# Design review: a nanobody against Sm D2

The target is small nuclear ribonucleoprotein Sm D2.

Target sequence: MNRGEEDKDGERTEEEEFSTGPLSVLTMSVRNNTQVLINCRNNRKLLGRVKAFDRHCNMVLENVKEMWTEVPKTGRGKKRAKPVNKDRFISKMFLRGDSVIIVLRNPK

Starting nanobody, numbered sequentially along the chain: QLQLVESGGGLVQAGGSMRLSCAASGTIKDYDMGWHRQAPGKQRELVARIIVDWISYDDSVKGRFTISRDNTKNTVYLQMNSLKVEDTAVYYCAAQDTDDDDKYYWGQGTQVTVSS

In silico complex, binder last:
Amino acid sequence: MNRGEEDKDGERTEEEEFSTGPLSVLTMSVRNNTQVLINCRNNRKLLGRVKAFDRHCNMVLENVKEMWTEVPKTGRGKKRAKPVNKDRFISKMFLRGDSVIIVLRNPK
Amino acid sequence: QLQLVESGGGLVQAGGSMRLSCAASGTIKDYDMGWHRQAPGKQRELVARIIVDWISYDDSVKGRFTISRDNTKNTVYLQMNSLKVEDTAVYYCAAQDTDDDDKYYWGQGTQVTVSS
């Protein structure tokens, strides 16, 4: 019983931090095999399941729908064509944590 | 096993509107839902897809068709406006299981005929 040693409190195990801290959003996806929606810096959205992650939000994702918008160009400064939504399937990918802006659990 | 039943098809004059419905036997929240169509003598083609709130359309229907869904009713809709004779086809509702990327579920189809 070491109540007098306050300077040494606060170091959690990685497991405890992943269960109760901000990364618990990712832990829930791993544990429940559920989807998350990830907004990335390159204006890409990723809908997929987190299979593994680390404390830097580097992730292995599976069964990913990548979604983005393209605007076709005319090339002459005229009115632009209307935006086109695109998507593709990626069976498995690694995502660098520094590309992640927002993670939404149970989207919609 | 998810079952899909389309309804709302029929005969409509060119320039008219029609709304298709696709009722699912279970929860559709976690499925990629879509509408496909097959005209006589042609291959089945994707018309519209909805992934969560992300929606995409084939170029031939953009601006005229609107896909939507109601997760509380497990139903997906296709609102078709400014219909053309070229839109005549059998329309199929489709769902892709997000836990099995090779598994597709299809409805039986509903006929849409656009007369001039």

All structures here are computed, so every effect on binding is a prediction and not a measurement.

## 1. Trp54→Glu

This variant places an acid at Trp54 in CDR2, whose contacts are unknown because the starting design has no reliable pose. Predicted binding is reduced, and the start remains the reference. The variant cannot be placed reliably either, so no contacts explain the result.

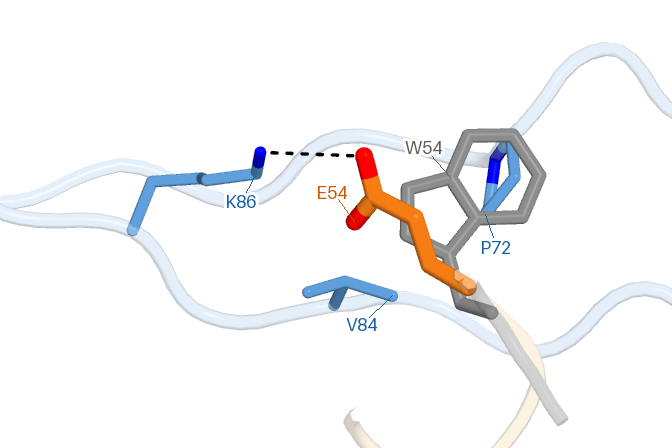
Trp54→Glu is overlaid near target Pro72, Val84 and Lys86, with the old side chain gray, the new one orange and target residues blue. In every panel, a dashed line is a polar contact in that particular model; the text counts only contacts that most of the models share.

## 2. Asp32→Ala

The substitution trims Asp32 in CDR1, also without known contacts, to a methyl side chain. Predicted binding is greatly improved, and this variant becomes the reference. The complex now adopts a defined pose, although Ala32 makes no consistent target contact. The benefit may come from removing a carboxylate that is costly to bury.

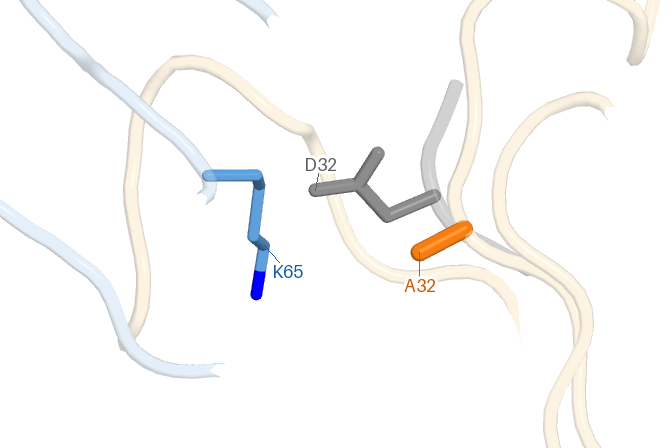
Asp32→Ala is shown with target Lys65.

## 3. Ile51→Val

Ile51 in CDR2 rests against target Met67 and Asp87, and valine shortens it by one carbon. The result is greatly reduced predicted binding. Val51 keeps Met67 but no longer reaches Asp87, suggesting that this space needs the full isoleucine side chain.

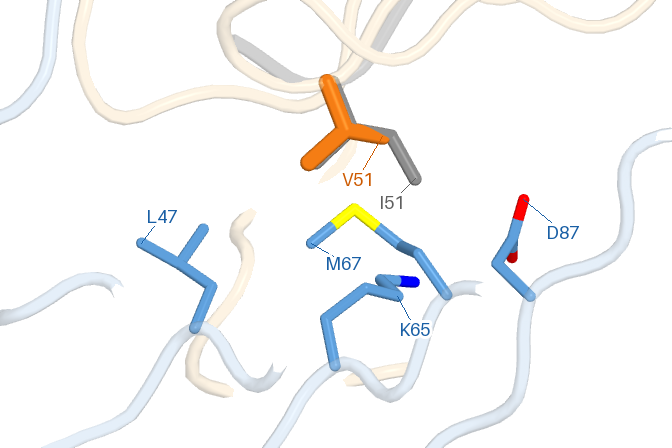
Ile51→Val is shown with target Leu47, Lys65, Met67 and Asp87.

## 4. Arg49→Phe + Trp54→Met

Binder Arg49 in CDR2 forms a salt bridge with target Asp87, while lying near the like charge of target Lys65. Trp54 contacts target Lys45, Met67, Trp68, Thr69 and Asn85, and hydrogen-bonds to the Lys86 backbone. With both replaced, predicted binding is greatly reduced and no reliable pose remains. Losing the salt bridge, the broad indole ring or both could be responsible.

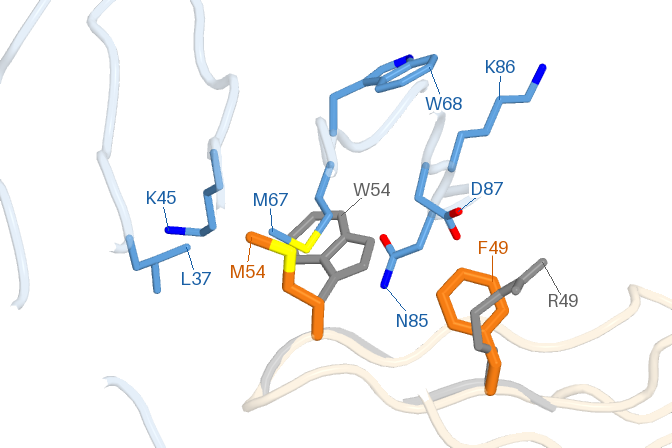
Arg49→Phe + Trp54→Met is overlaid on the reference pose near target Met67, Trp68, Lys86 and Asp87.

## 5. Trp54→Glu

Glutamate is tried again, now alongside Ala32, where Trp54 lies across the target patch around Met67 and bonds to the Lys86 backbone. Predicted binding is sharply reduced. The model finds no dependable pose, probably because glutamate can neither cover that surface nor donate the hydrogen bond.

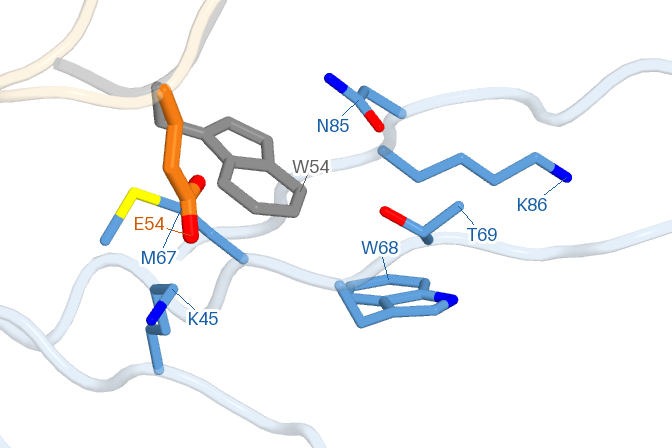
Trp54→Glu is overlaid on the reference pose near target Lys45, Met67, Trp68 and Lys86.

## 6. Arg49→Tyr

Tyrosine replaces binder Arg49, the partner of target Asp87 and neighbor of target Lys65. This leaves predicted binding greatly reduced and the pose uncertain. Any relief from repulsion by Lys65 appears to be outweighed by the lost salt bridge or the poor fit of a rigid ring.

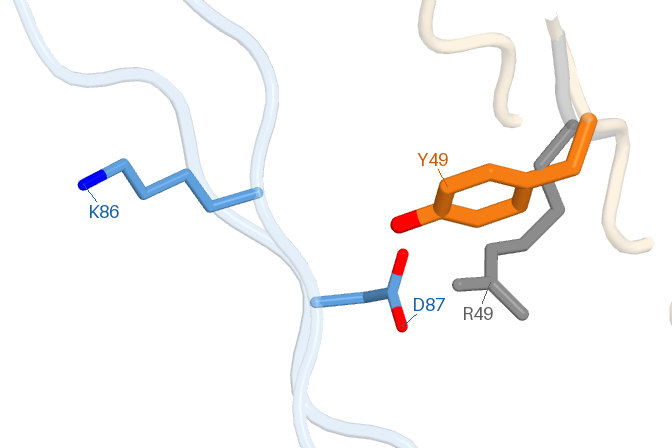
Arg49→Tyr is overlaid on the reference pose near target Lys86 and Asp87.

## 7. Arg49→Ala + Trp54→Phe

Alanine removes the binder's bridge to target Asp87, while phenylalanine offers a smaller ring to the target patch around Met67 and Trp68. Predicted binding is greatly reduced, with no trustworthy pose. Phenylalanine cannot donate the hydrogen bond to target Lys86, but its effect cannot be separated from the loss of arginine.

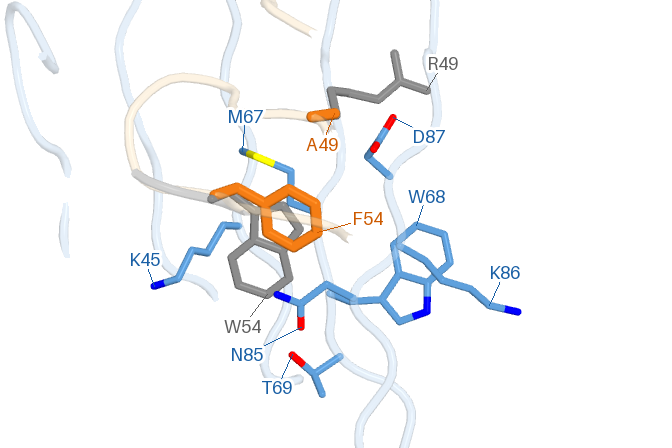
Arg49→Ala + Trp54→Phe is overlaid on the reference pose near target Met67, Trp68, Lys86 and Asp87.

## 8. Ser56→His

Ser56 in CDR2, which touches target Asn85, becomes a larger histidine. The variant shows reduced predicted binding. His56 gains a hydrogen bond to the Asn85 backbone. Meanwhile, Trp54 loses target Lys45 and Trp68, and trades its hydrogen bond with Lys86 for simple packing. The added bulk probably disturbs the nearby tryptophan.

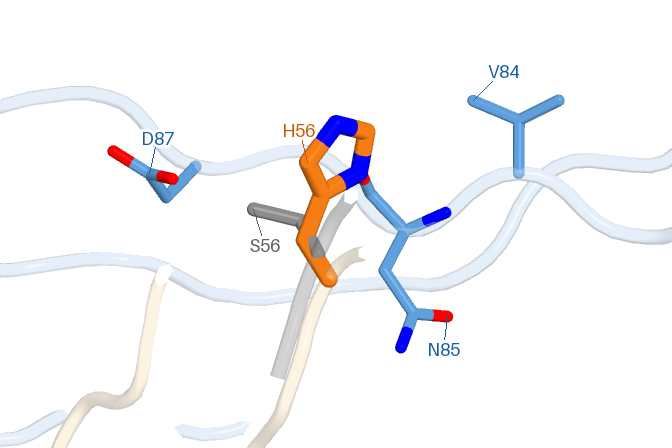
Ser56→His is shown with target Val84, Asn85 and Asp87.

## 9. Trp54→Lys + Asp99→Asn

Lysine replaces Trp54 on the target's Met67 patch. Asparagine neutralizes Asp99 in CDR3, which forms a salt bridge with target Arg49 and both touches and hydrogen-bonds to target Asn63. Together they give greatly reduced predicted binding and no reliable pose. Loss of the indole is a plausible cause, given variant 5, though the lost charge may contribute.

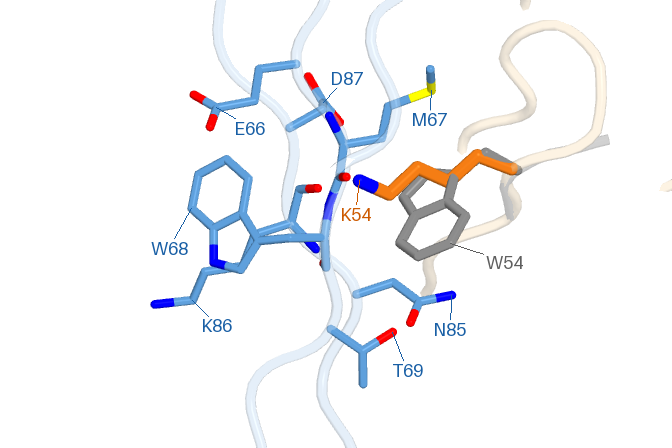
Trp54→Lys is overlaid on the reference pose near target Met67, Trp68, Asn85 and Lys86.

## 10. Ile51→Leu

Leucine keeps the size of Ile51, which sits against target Met67 and Asp87, but moves its branch point. Predicted binding is greatly reduced. Leu51 touches target Leu47, Lys65 and Met67 but, like valine, misses Asp87. Shape therefore seems to matter more here than hydrophobicity alone.

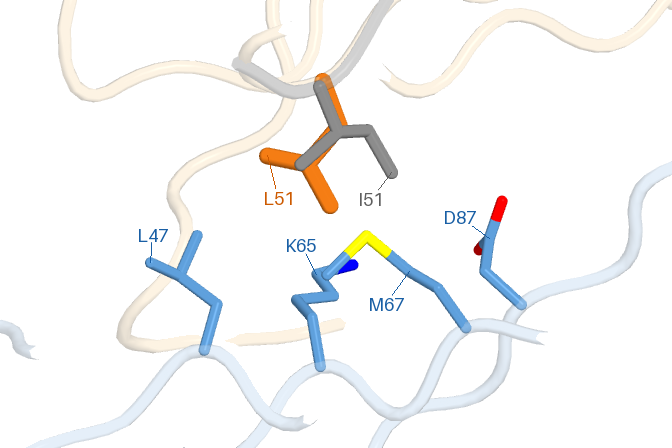
Ile51→Leu is shown with target Leu47, Lys65, Met67 and Asp87.

## 11. Thr98→Gly

This substitution removes the side chain of Thr98 in CDR3, a residue that hydrogen-bonds to target Gln35. Predicted binding is improved, and Gly98 joins Ala32 in the reference.

Gly98 only grazes target Asn63 and Phe89, but the surrounding contacts shift. The backbone of binder Asp30 now bonds to Gln35, and Ala32 meets target Lys65 and Phe89. Binder Gln96 loses its hydrogen bond to Lys65, while Asp99 loses its bridge to target Arg49 and its packing against Asn63. Glycine may let CDR3 relax so that CDR1 can sit closer.

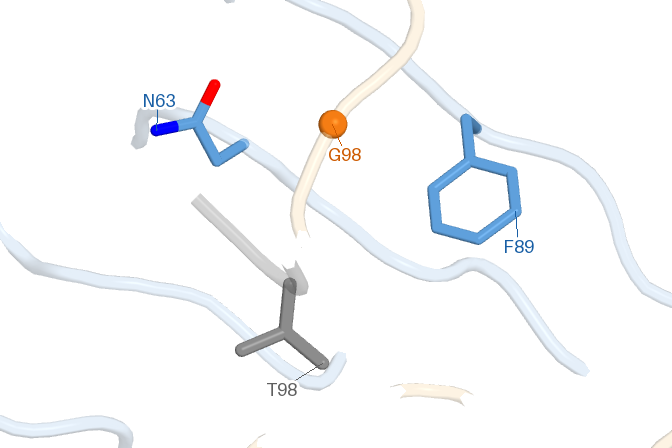
Thr98→Gly is overlaid near target Asn63 and Phe89.

## 12. Asp97→Lys

Asp97 in CDR3 forms salt bridges with target Arg49 and Lys65, and lysine reverses its charge. Predicted binding is reduced. Lys97 only brushes target Lys65 and Phe89. Elsewhere, binder Ser56 loses a hydrogen bond to target Asp87, while the binder's Asp30 backbone gains one to Lys65. The basic target pair probably favors an acidic partner.

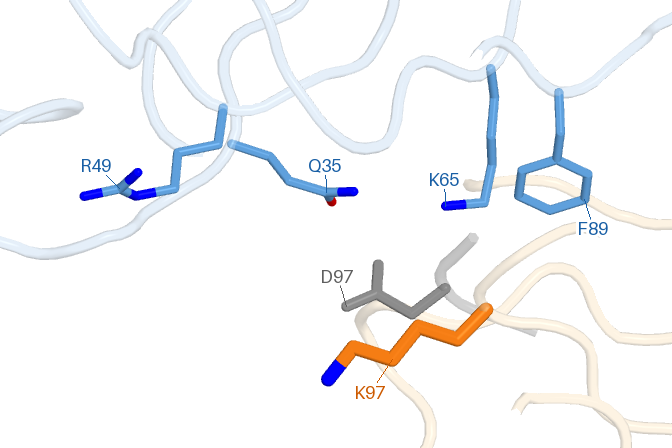
Asp97→Lys is shown with target Gln35, Arg49, Lys65 and Phe89.

## 13. Trp54→Phe + Asp97→Ser

In this reference, Trp54 contacts target Lys45, Met67, Trp68 and Asn85 and bonds to the Lys86 backbone, while Asp97 pairs with target Arg49 and Lys65. With phenylalanine and serine in their places, predicted binding is greatly reduced. No dependable pose emerges. Both substitutions remove polar interactions, and either could account for the drop.

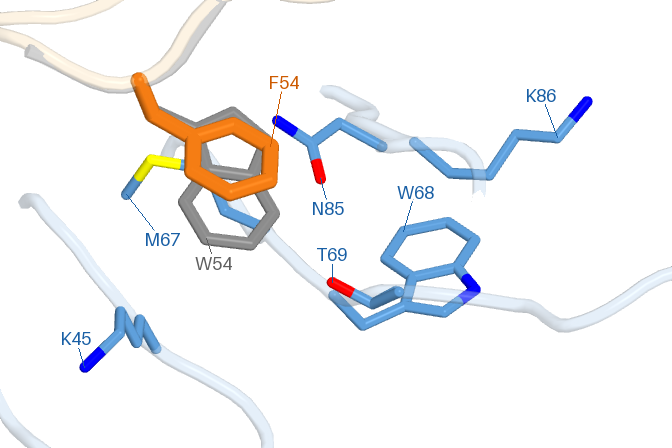
Trp54→Phe is overlaid on the reference pose near target Lys45, Met67, Trp68 and Lys86.

## 14. Ser56→Thr + Asp99→Thr

Threonine replaces both Ser56, which touches target Asn85 and hydrogen-bonds to Asp87, and Asp99, which now rests on target Phe89. Predicted binding is improved, and both substitutions enter the reference.

Thr56 keeps the Asp87 bond but leaves Asn85, and Thr99 stays on Phe89. Binder Arg49 gains packing against Asp87 and Phe89, Trp54 regains target Thr69, and Ala32 loses target Lys65. A neutral residue may suit the phenyl ring better, and Thr56 may steady CDR2, but neither is tested alone.

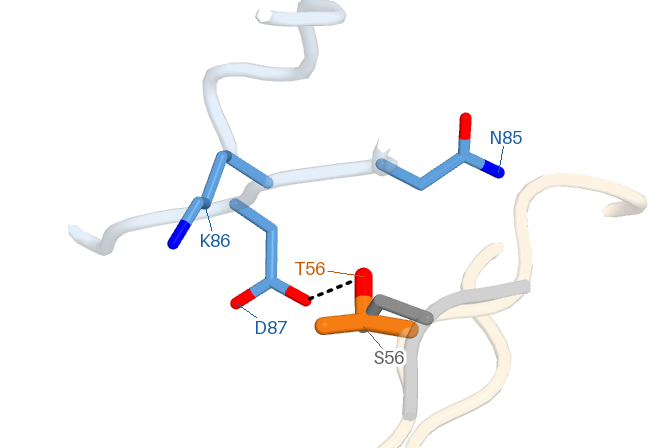
Ser56→Thr is shown with target Asn85, Lys86 and Asp87.

## 15. Ile55→Glu + Gln96→Glu

Glutamate replaces Ile55 in CDR2, whose backbone hydrogen-bonds to target Asn85, and Gln96 in CDR3, which lies against target Phe89. Predicted binding is essentially unchanged, and neither substitution is kept. Both contacts persist, plausibly because one uses the backbone and the other a side chain of similar shape. Thr56 gains packing along target Asn85 to Asp87, while binder Arg49 loses its packing against Asp87.

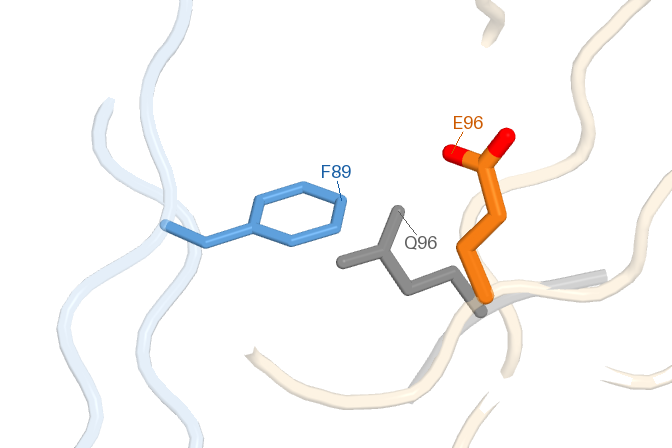
Gln96→Glu is shown with target Phe89.

## 16. Arg49→Asn

Binder Arg49, which bridges to target Asp87 and lies against both Asp87 and Phe89, becomes a short, neutral asparagine. Predicted binding is greatly reduced. Asn49 still hydrogen-bonds to Asp87, and binder Lys62 gains a bond to the target Pro83 backbone. However, Asp97 loses its bridges to target Arg49 and Lys65, and Thr99 leaves Phe89. Arginine's length and charge may help hold the pose that brings CDR3 onto the target.

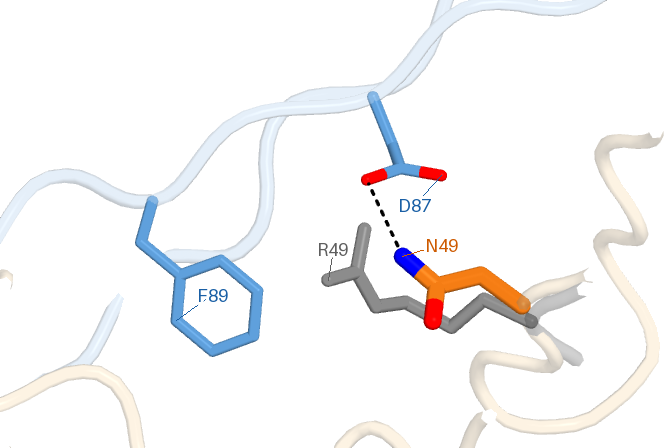
Arg49→Asn is shown with target Asp87 and Phe89.

## What the predictions favor

The best design is variant 14, carrying Asp32→Ala + Ser56→Thr + Thr98→Gly + Asp99→Thr. Its predicted binding is greatly improved over the start, and its interface is modeled with confidence.

Final sequence: QLQLVESGGGLVQAGGSMRLSCAASGTIKDYAMGWHRQAPGKQRELVARIIVDWITYDDSVKGRFTISRDNTKNTVYLQMNSLKVEDTAVYYCAAQDGTDDDKYYWGQGTQVTVSS

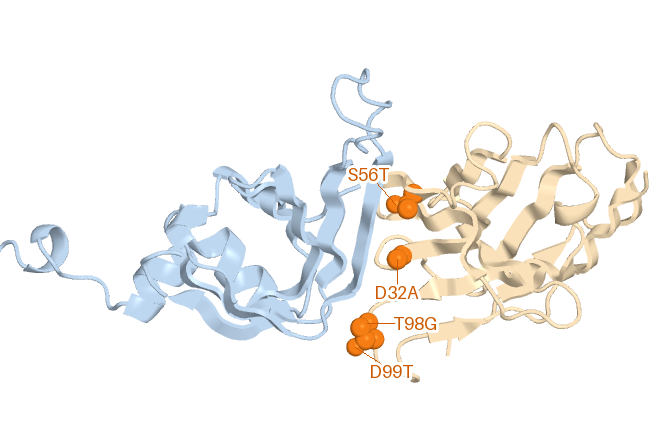
The final complex shows the target in pale blue and the binder in pale orange, with side chains that differ from the start as orange spheres.

The predictions favor an interface anchored by CDR2 on the target's strands. Binder Arg49 supplies a long, positive partner for target Asp87, and Ile51 fits against target Met67 and Asp87. Trp54 spreads a large ring over the Met67 patch while bonding to the target Lys86 backbone. In CDR3, an acid at position 97 complements target Arg49 and Lys65.

Around these anchors, the models prefer small, neutral binder residues: alanine at 32, glycine at 98, and threonines at 56 and 99, the last two supported only as a pair. Positions 55 and 96 tolerate glutamate together. The predictions argue against replacing binder Arg49 or Trp54, even conservative changes at Ile51, aspartate at 32, a bulky ring at 56 and a positive charge at 97.